Designing a minibinder against a rosid serine hydrolase domain-containing protein

The target is a serine hydrolase domain-containing protein from rosids, possibly a single domain of it, and the binder has 77 residues.

Target sequence: MAKICAPGKPRILCLHGFRTSAAILETQIRKWPESILEKLDLVFLDARYPSAGKSSVEGIFDPPYYEWFQFQVHQDHTEYQNYEECIAYIEDFMVQNGPFDGLLGFSQGASLCATLPGMQEEVRHISTFP

Starting design: LYYIYLTLAFFYLNPEEAEEGEVSPKEAKKLVKKANKKLKKKGLPPAFTAIGKGEKGEKERIKVVAKAIEAYEKARQ

Backbone model:
Amino acid sequence: MAKICAPGKPRILCLHGFRTSAAILETQIRKWPESILEKLDLVFLDARYPSAGKSSVEGIFDPPYYEWFQFQVHQDHTEYQNYEECIAYIEDFMVQNGPFDGLLGFSQGASLCATLPGMQEEVRHISTFP
Amino acid sequence: LYYIYLTLAFFYLNPEEAEEGEVSPKEAKKLVKKANKKLKKKGLPPAFTAIGKGEKGEKERIKVVAKAIEAYEKARQ
């Protein structure tokens, strides 16, 4: 089991946006001031699935591009594919490469930050979190 | 499961450029408000923001990150 609290920098798992990549996100974040970067231990993870279509960043950032899960829009609902598998993939990574002190996410990655069970479960168990 | 202290979740706020697979700016504002309200009810600082793309947005994101790191370091003293 991971230590309850470790001194030093917070270890942050970074989740990129739809049809981008860990490499692209790292490139963008590494442009932040060194005064910030030296205080974080950043870990970048590519989504499990190669992009199934065109990326909005094509021509701006180099491939490959990845997506966390897929969806299809129908007239009366939106069907999501591989969402639970995506959550399991991230959780398995966190178990194998943790402990992590935090999450950082953009766009689709930010939505995943809201749904990951570890964050929700921990928030509910802390005494300051009724 | 995991003990998560520091979360930084960024949605984009550009109403003219909602891209495929992205949450629209209107929906992003709703998600940010809902998620941060839940955190506030639990006594936690906000972790979700909707900030524009581009240089101005990046400067704003950097300020958000700096404040979050400061709060994290303070909580661990």

All structures and changes in binding described here come from computation, not experiment.

The binder's first strand lies alongside a target strand, with Leu6, Leu8 and Phe10 making backbone hydrogen bonds to the target between Asp101 and Ser107. Just before that strand, binder Tyr2 rests on target Met94. The binder's second helix covers target Trp32, Pro33, Ile36, Lys39 and Leu40. Each mutant is made from, and compared with, the best design so far, called the template.

Mutant 1. With A9I, the predicted interaction is weaker than the template's. In the binder's first strand, Ala9 sits against target Ala110, and isoleucine reaches Ala114 as well. However, binder Phe11 loses Ala110 and Ser111, and binder Glu20 loses its salt bridge to target Arg19. The branched side chain may crowd its neighbour off the target helix in this pose.

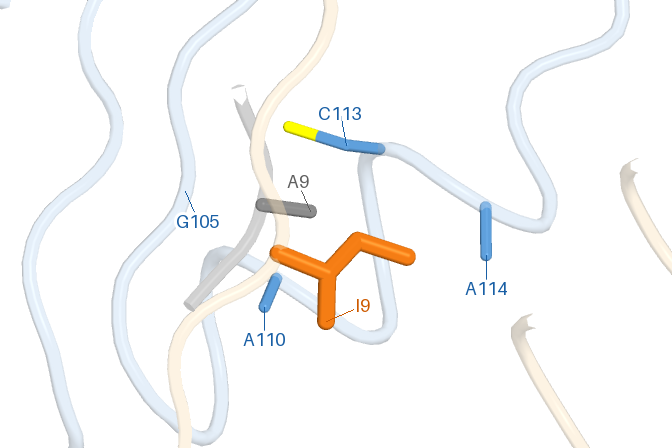
A9I near target Ala110, Cys113 and Ala114, with the old side chain gray, the new one orange and target residues blue. In every panel, a dashed line is a polar contact in that particular model; a bond that most other predictions lack is treated as absent in the text.

Mutant 2. I4P ranks above the template for predicted binding. Binder loop residue Ile4 lies against target Gly102, whereas proline has no steady contact. The pose shifts, bringing binder Thr7, Phe10 and Ala66 onto target Leu103, Leu104 and Ile36, respectively. Proline restricts the backbone, so it may help by shaping the approach to the strand. This mutant becomes the template.

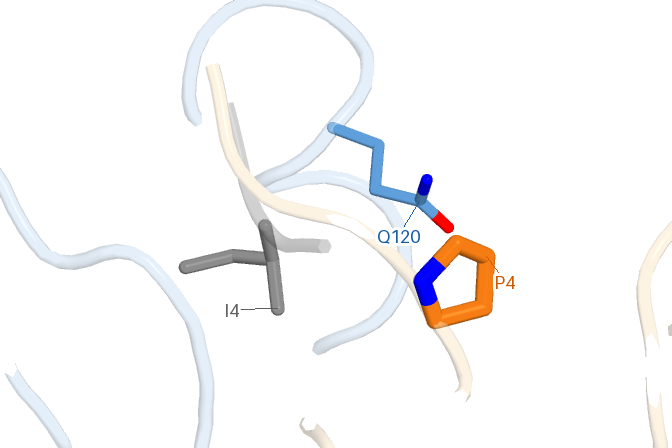
I4P near target Gln120, with the old binder laid onto the new pose.

Mutant 3. With Y3I, F11L and L44F, predicted recognition of the target is far poorer. Binder Ile3 finds target Met119, but Leu11 only grazes the surface where Phe11 met Ala110 and Ser111, and Phe44 makes no steady contact. The pose moves. Losing the broad ring at position 11 is a plausible cost, though the changes cannot be separated.

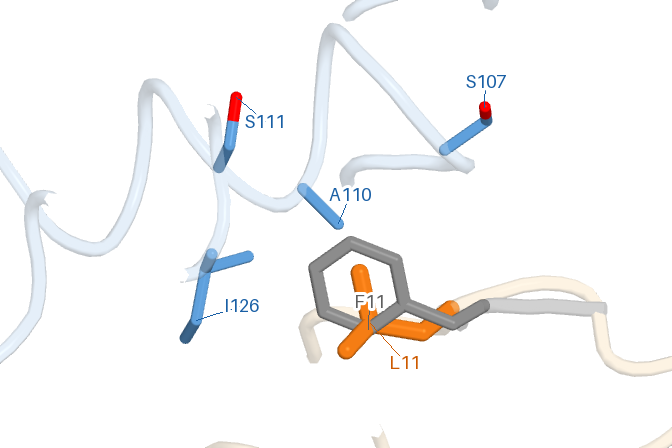
F11L with target Ser107, Ala110, Ser111 and Ile126.

Mutant 4. In this model, L6F, F11I and L44F appear to leave the binder worse at binding. On the binder's strand, Phe6 keeps target Ile12, trades Pro10 for Leu40 and adds a backbone bond to Asp101. Ile11 only brushes Ala110, and Phe44 again finds no steady partner. As before, an aliphatic residue covers less target than Phe11, which may contribute.

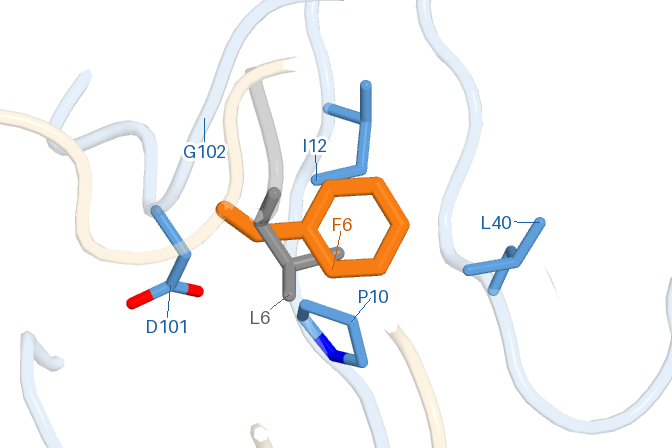
L6F with target Pro10, Ile12, Leu40 and Asp101.

Mutant 5. Set against the template, L31M, K42M and E58F give far inferior predicted binding. In the binder's first helix, position 31 stays out of steady contact, while Met42 skims target Val123 where lysine skimmed Glu121. In the second helix, Phe58 replaces a hydrogen bond to target Trp32 with packing. The pose shifts and binder Thr7 and Ala9 leave target Cys113, so the added hydrophobicity may come at the strand's expense.

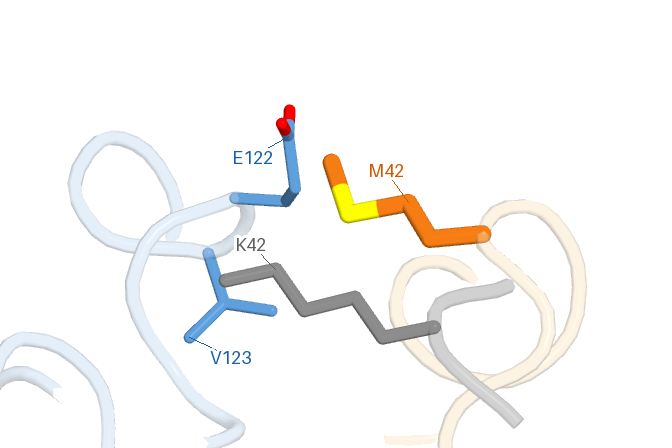
K42M near target Glu122 and Val123, with the old binder laid onto the new pose.

Mutant 6. With A9I, Y12P and R61I, the predicted interaction gains strength over the template. Binder Ile9 keeps alanine's partners, target Ala110 and Cys113. Pro12, just beyond the strand, meets target Phe106 where tyrosine met Ser107. In the second helix, Arg61 only grazed Phe106, but Ile61 lies against both it and Trp32, a sensible nonpolar match for two aromatic rings. The pose shifts, settling binder Tyr2 on target Met94 and Pro4 on Gly102 and Leu103. A9I alone was unfavourable in the starting design, so context may matter, and no single change can take the credit. All three enter the template.

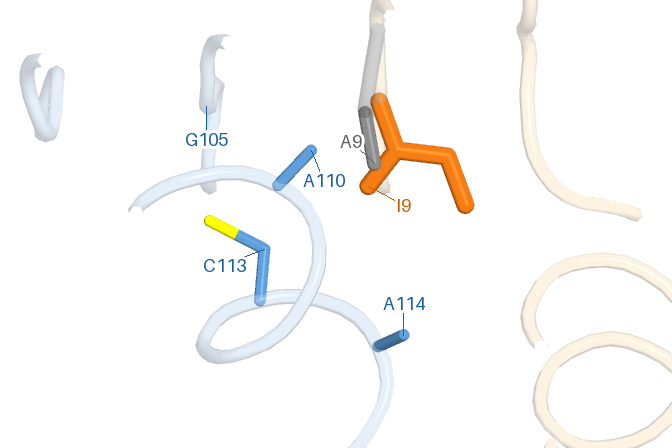
A9I with target Gly105, Ala110, Cys113 and Ala114.

Mutant 7. Y2L ranks far below the template for predicted binding. Binder Tyr2 rests on target Met94, but leucine goes to Phe100 instead. The pose shifts, separating binder Ile9 from target Cys113 and Pro12 from Phe106. This loop residue seems to influence how the whole strand sits, and being hydrophobic is apparently not enough.

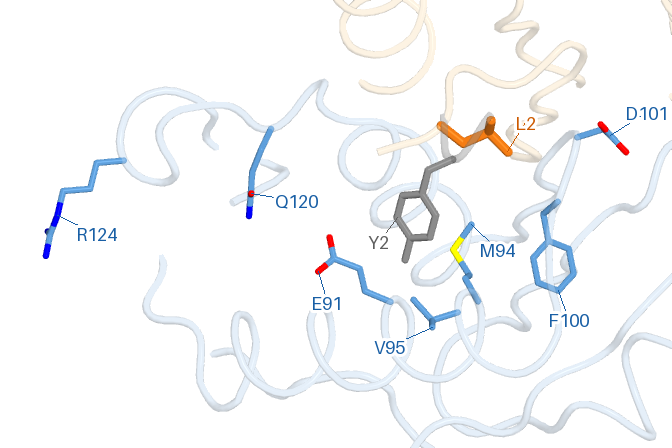
Y2L with target Met94, Phe100 and Asp101.

Mutant 8. With Y2F, F10S and E22K, predicted recognition is far poorer. Binder Phe2 leaves target Met94. Ser10 keeps the strand's backbone bonds but loses the ring's packing on target Leu104 and Phe106. Lys22, in a binder loop, gains target Phe69, Tyr80 and Tyr83 as the pose shifts. That new patch seemingly cannot repay the losses at positions 2 and 10.

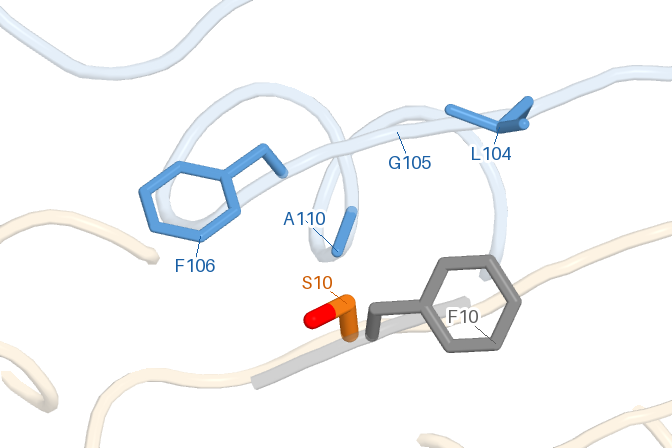
F10S with target Leu104, Gly105 and Phe106.

Mutant 9. In this model, L13F, E22K and L31E appear to make the binder much worse at binding. Binder position 13 has no steady partner either way, and Lys22 again reaches target Phe69, Tyr80 and Tyr83. Glu31 gives up leucine's contact with target Ser111 and only grazes Ala114, while binder Ala35 leaves Ala114 in the shifted pose. A charge may fit poorly against this uncharged stretch of target helix.

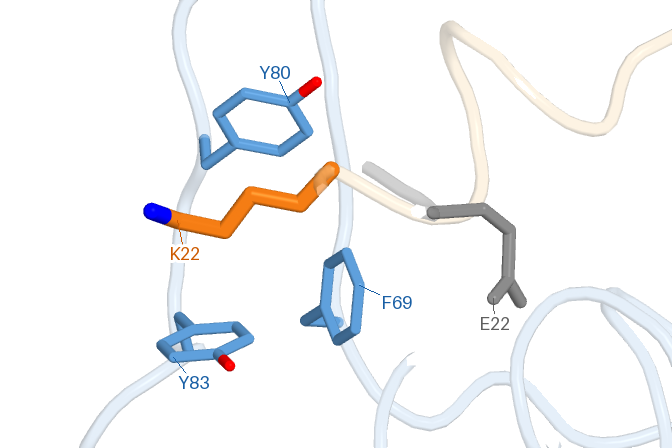
E22K with target Phe69, Tyr80 and Tyr83, with the old binder laid onto the new pose.

Mutant 10. Y5K, G21S and I69L give predicted binding far inferior to the template's. Binder Lys5 keeps the backbone bond to target Asp101, Ser21 skims Phe71 much as glycine did, and Leu69 retains Ile36, Lys39 and Leu40. These contacts do not explain the drop, although the pose moves and binder Pro12, Leu31 and Ala35 lose their former partners.

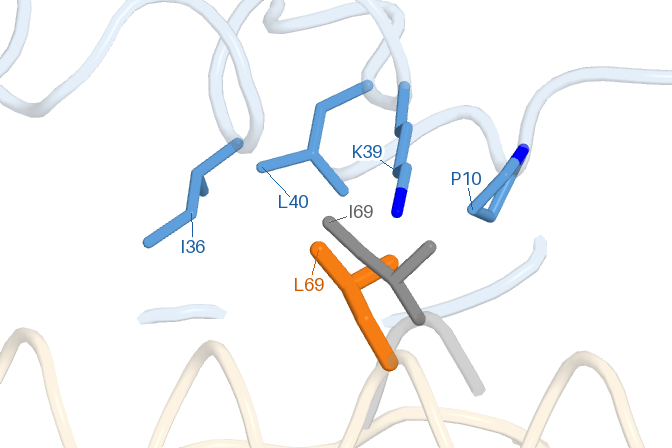
I69L with target Pro10, Ile36, Lys39 and Leu40.

Mutant 11. With Y2F, the predicted interaction loses a great deal of strength. Only a hydroxyl is removed, yet binder Phe2 now merely brushes target Met94 and residues 100 to 102. The pose shifts, and binder Pro4 and Pro12 lose their packing. Together with Y2L, this suggests a need for tyrosine itself, although no hydrogen bond from its hydroxyl is seen to explain why.

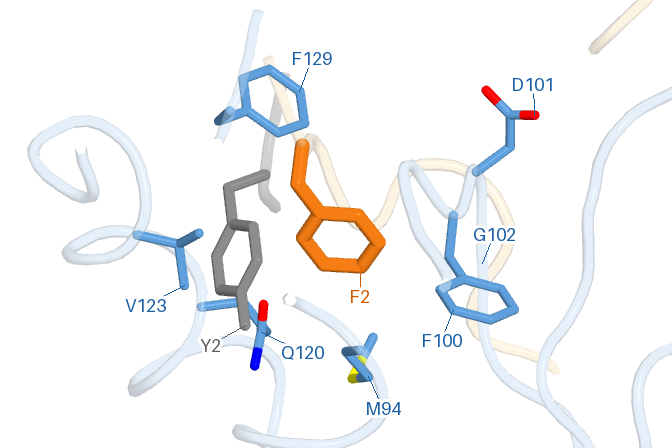
Y2F with target Met94, Phe100, Asp101 and Gly102.

Mutant 12. The combination Y2R, L8G and V65Y ranks far lower for predicted binding. Binder Arg2 trades target Met94 for Pro99 and a salt bridge with Asp101. Gly8 keeps its backbone bonds but loses Leu104. Tyr65 keeps Trp32 and adds Ile12, Leu40 and a hydrogen bond to Leu103's backbone. The pose shifts, and these gains probably cannot offset losing Tyr2 and putting flexible glycine in the strand.

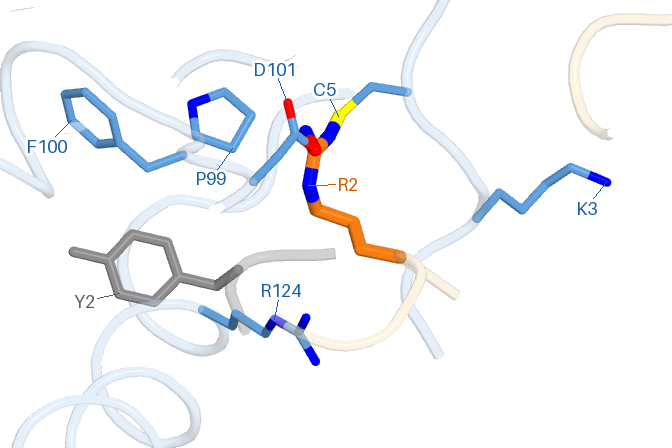
Y2R with target Pro99, Phe100 and Asp101, with the old binder laid onto the new pose.

Mutant 13. With Y3A, F10V and P12A, predicted recognition falls far below the template's. Binder Ala3 loses target Pro117, and Val10 keeps Phe106 and its backbone bonds but no longer reaches Leu104. Ala12 exchanges packing on Phe106 for a backbone hydrogen bond to Ser107. The pose shifts, and all three changes shrink side chains, so reduced nonpolar coverage is a likely cause.

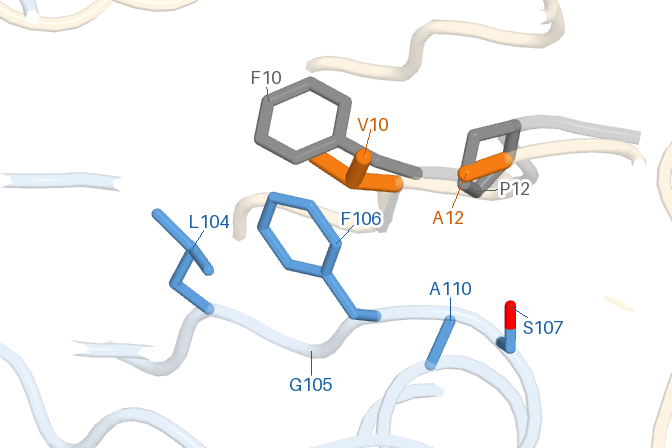
F10V and P12A with target Leu104, Phe106 and Ser107.

Mutant 14. In this model, L1G, G21K and E22D appear to leave binding far worse. Binder position 1 still lacks a steady contact, Lys21 skims target Phe71 as glycine did, and Asp22 gains Gln108. The pose shifts, costing binder Pro4 its packing and Tyr5 its backbone bond to target Asp101. Adding or removing glycine alters backbone freedom, so the effect may be indirect.

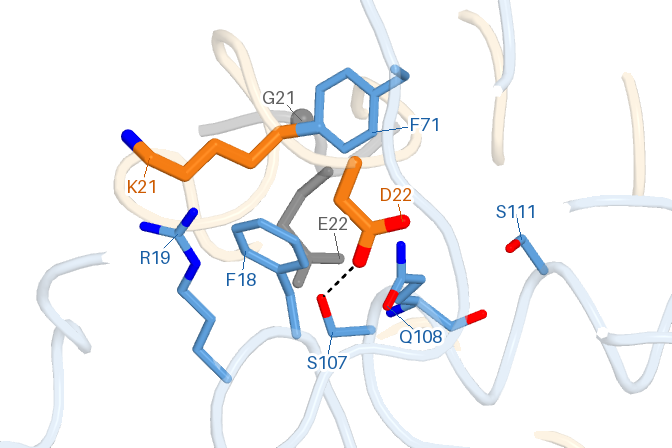
G21K and E22D with target Phe71, Ser107 and Gln108.

Mutant 15. Against the template, E22L gives inferior predicted binding. Binder Glu22 has no steady partner, whereas leucine nestles against target Phe69, Phe71 and Gln108. The pose shifts, however, and binder Tyr5 and Leu6 both lose backbone bonds to target Asp101. A good local hydrophobic match seems to be paid for in strand pairing.

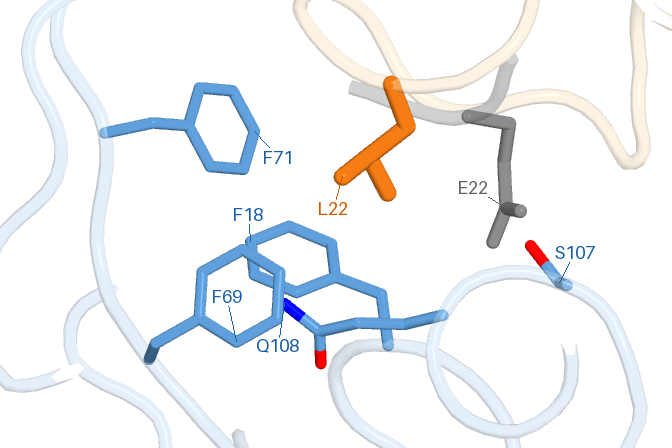
E22L with target Phe69, Phe71 and Gln108.

Mutant 16. With E20D, the predicted interaction is far weaker. In this binder loop, both acids only graze target Phe18 and Phe71. Elsewhere, binder Tyr2 loses target Met94 and Pro12 loses Phe106. The local contacts do not explain why removing one methylene matters so much.

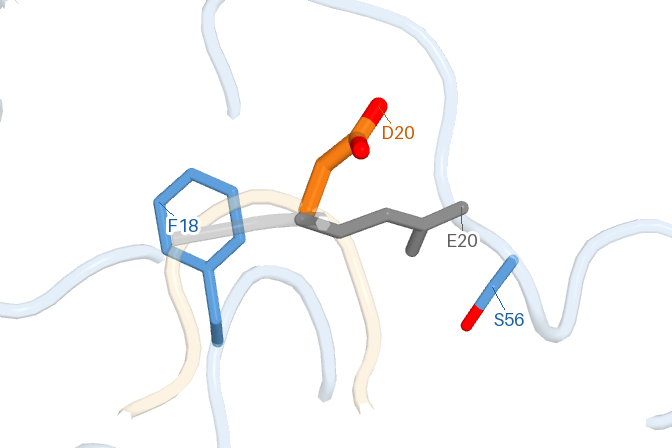
E20D near target Phe18 and Ser56.

Mutant 17. L6S ranks far beneath the template for predicted binding. Binder Leu6 makes backbone bonds to target Asp101 and Leu103; serine loses both, and Tyr2 also leaves Met94. Serine has the same backbone groups, so leucine's bulk and greater strand preference probably help hold them in place.

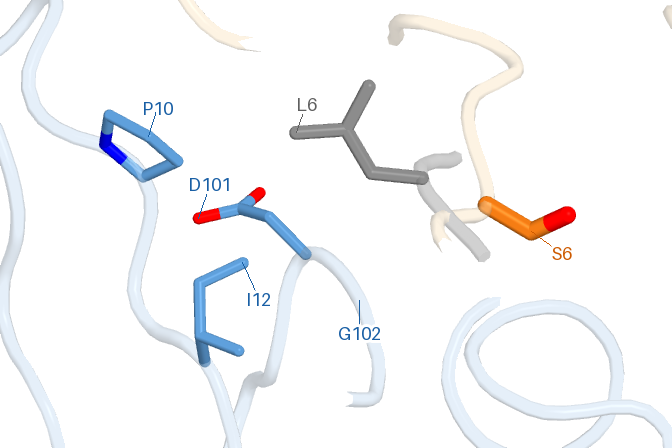
L6S with target Pro10, Ile12, Asp101 and Gly102.

Mutant 18. With L8M, predicted recognition is about equal to the template's. Binder Met8 preserves the backbone bonds to target Leu103 and Gly105 and the packing on Leu104, and it adds Ile12. This strand position seems to accept either nonpolar chain, but the extra contact brings no clear gain and the template stays.

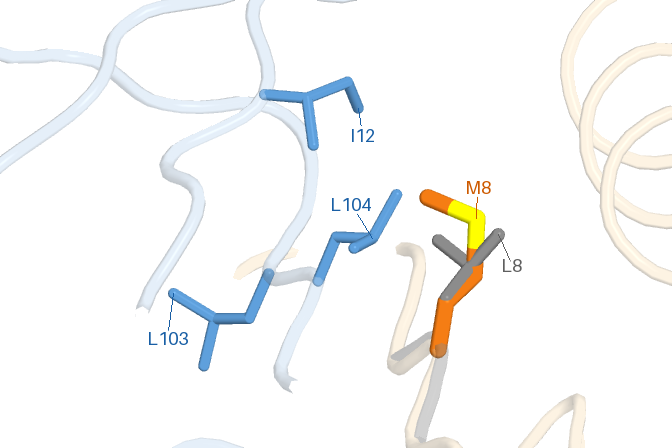
L8M with target Ile12, Leu103 and Leu104.

The best design overall is mutant 6, carrying I4P, A9I, Y12P and R61I. Its predicted binding is far better than the starting design's, and its interface is modelled with confidence.

Final design: LYYPYLTLIFFPLNPEEAEEGEVSPKEAKKLVKKANKKLKKKGLPPAFTAIGKGEKGEKEIIKVVAKAIEAYEKARQ

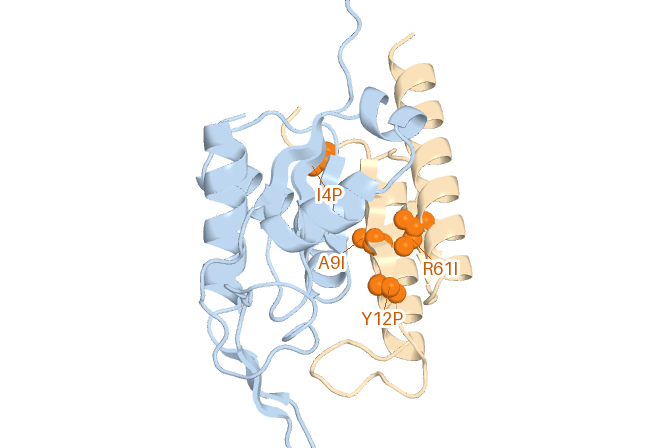
The whole final complex, with the target pale blue, the binder pale orange and side chains that differ from the start as orange spheres.

For this target, the predictions favour a binder whose residues 5, 6, 8 and 10 pair with the target backbone from Asp101 to Ser107. They favour tyrosine at binder position 2, against target Met94, proline at 4, leucine at 6, and leucine or methionine at 8. Phe10, over target Leu104 and Phe106, and Phe11, beside Ala110, also look worth keeping, though both were changed only in combinations.

Ile9, Pro12 and Ile61 are favoured as a set, the last two covering target Phe106. In the model, nonpolar binder residues 61, 62, 65 and 69 line the target surface from Trp32 to Leu40, while Leu31, Ala35 and Lys42 meet target Ser111, Ala114 and Glu121. The predictions argue against replacing Tyr2, putting small residues in place of the strand's large nonpolar ones, or altering the binder loop at 20 to 22, where even new contacts accompany weaker computed binding.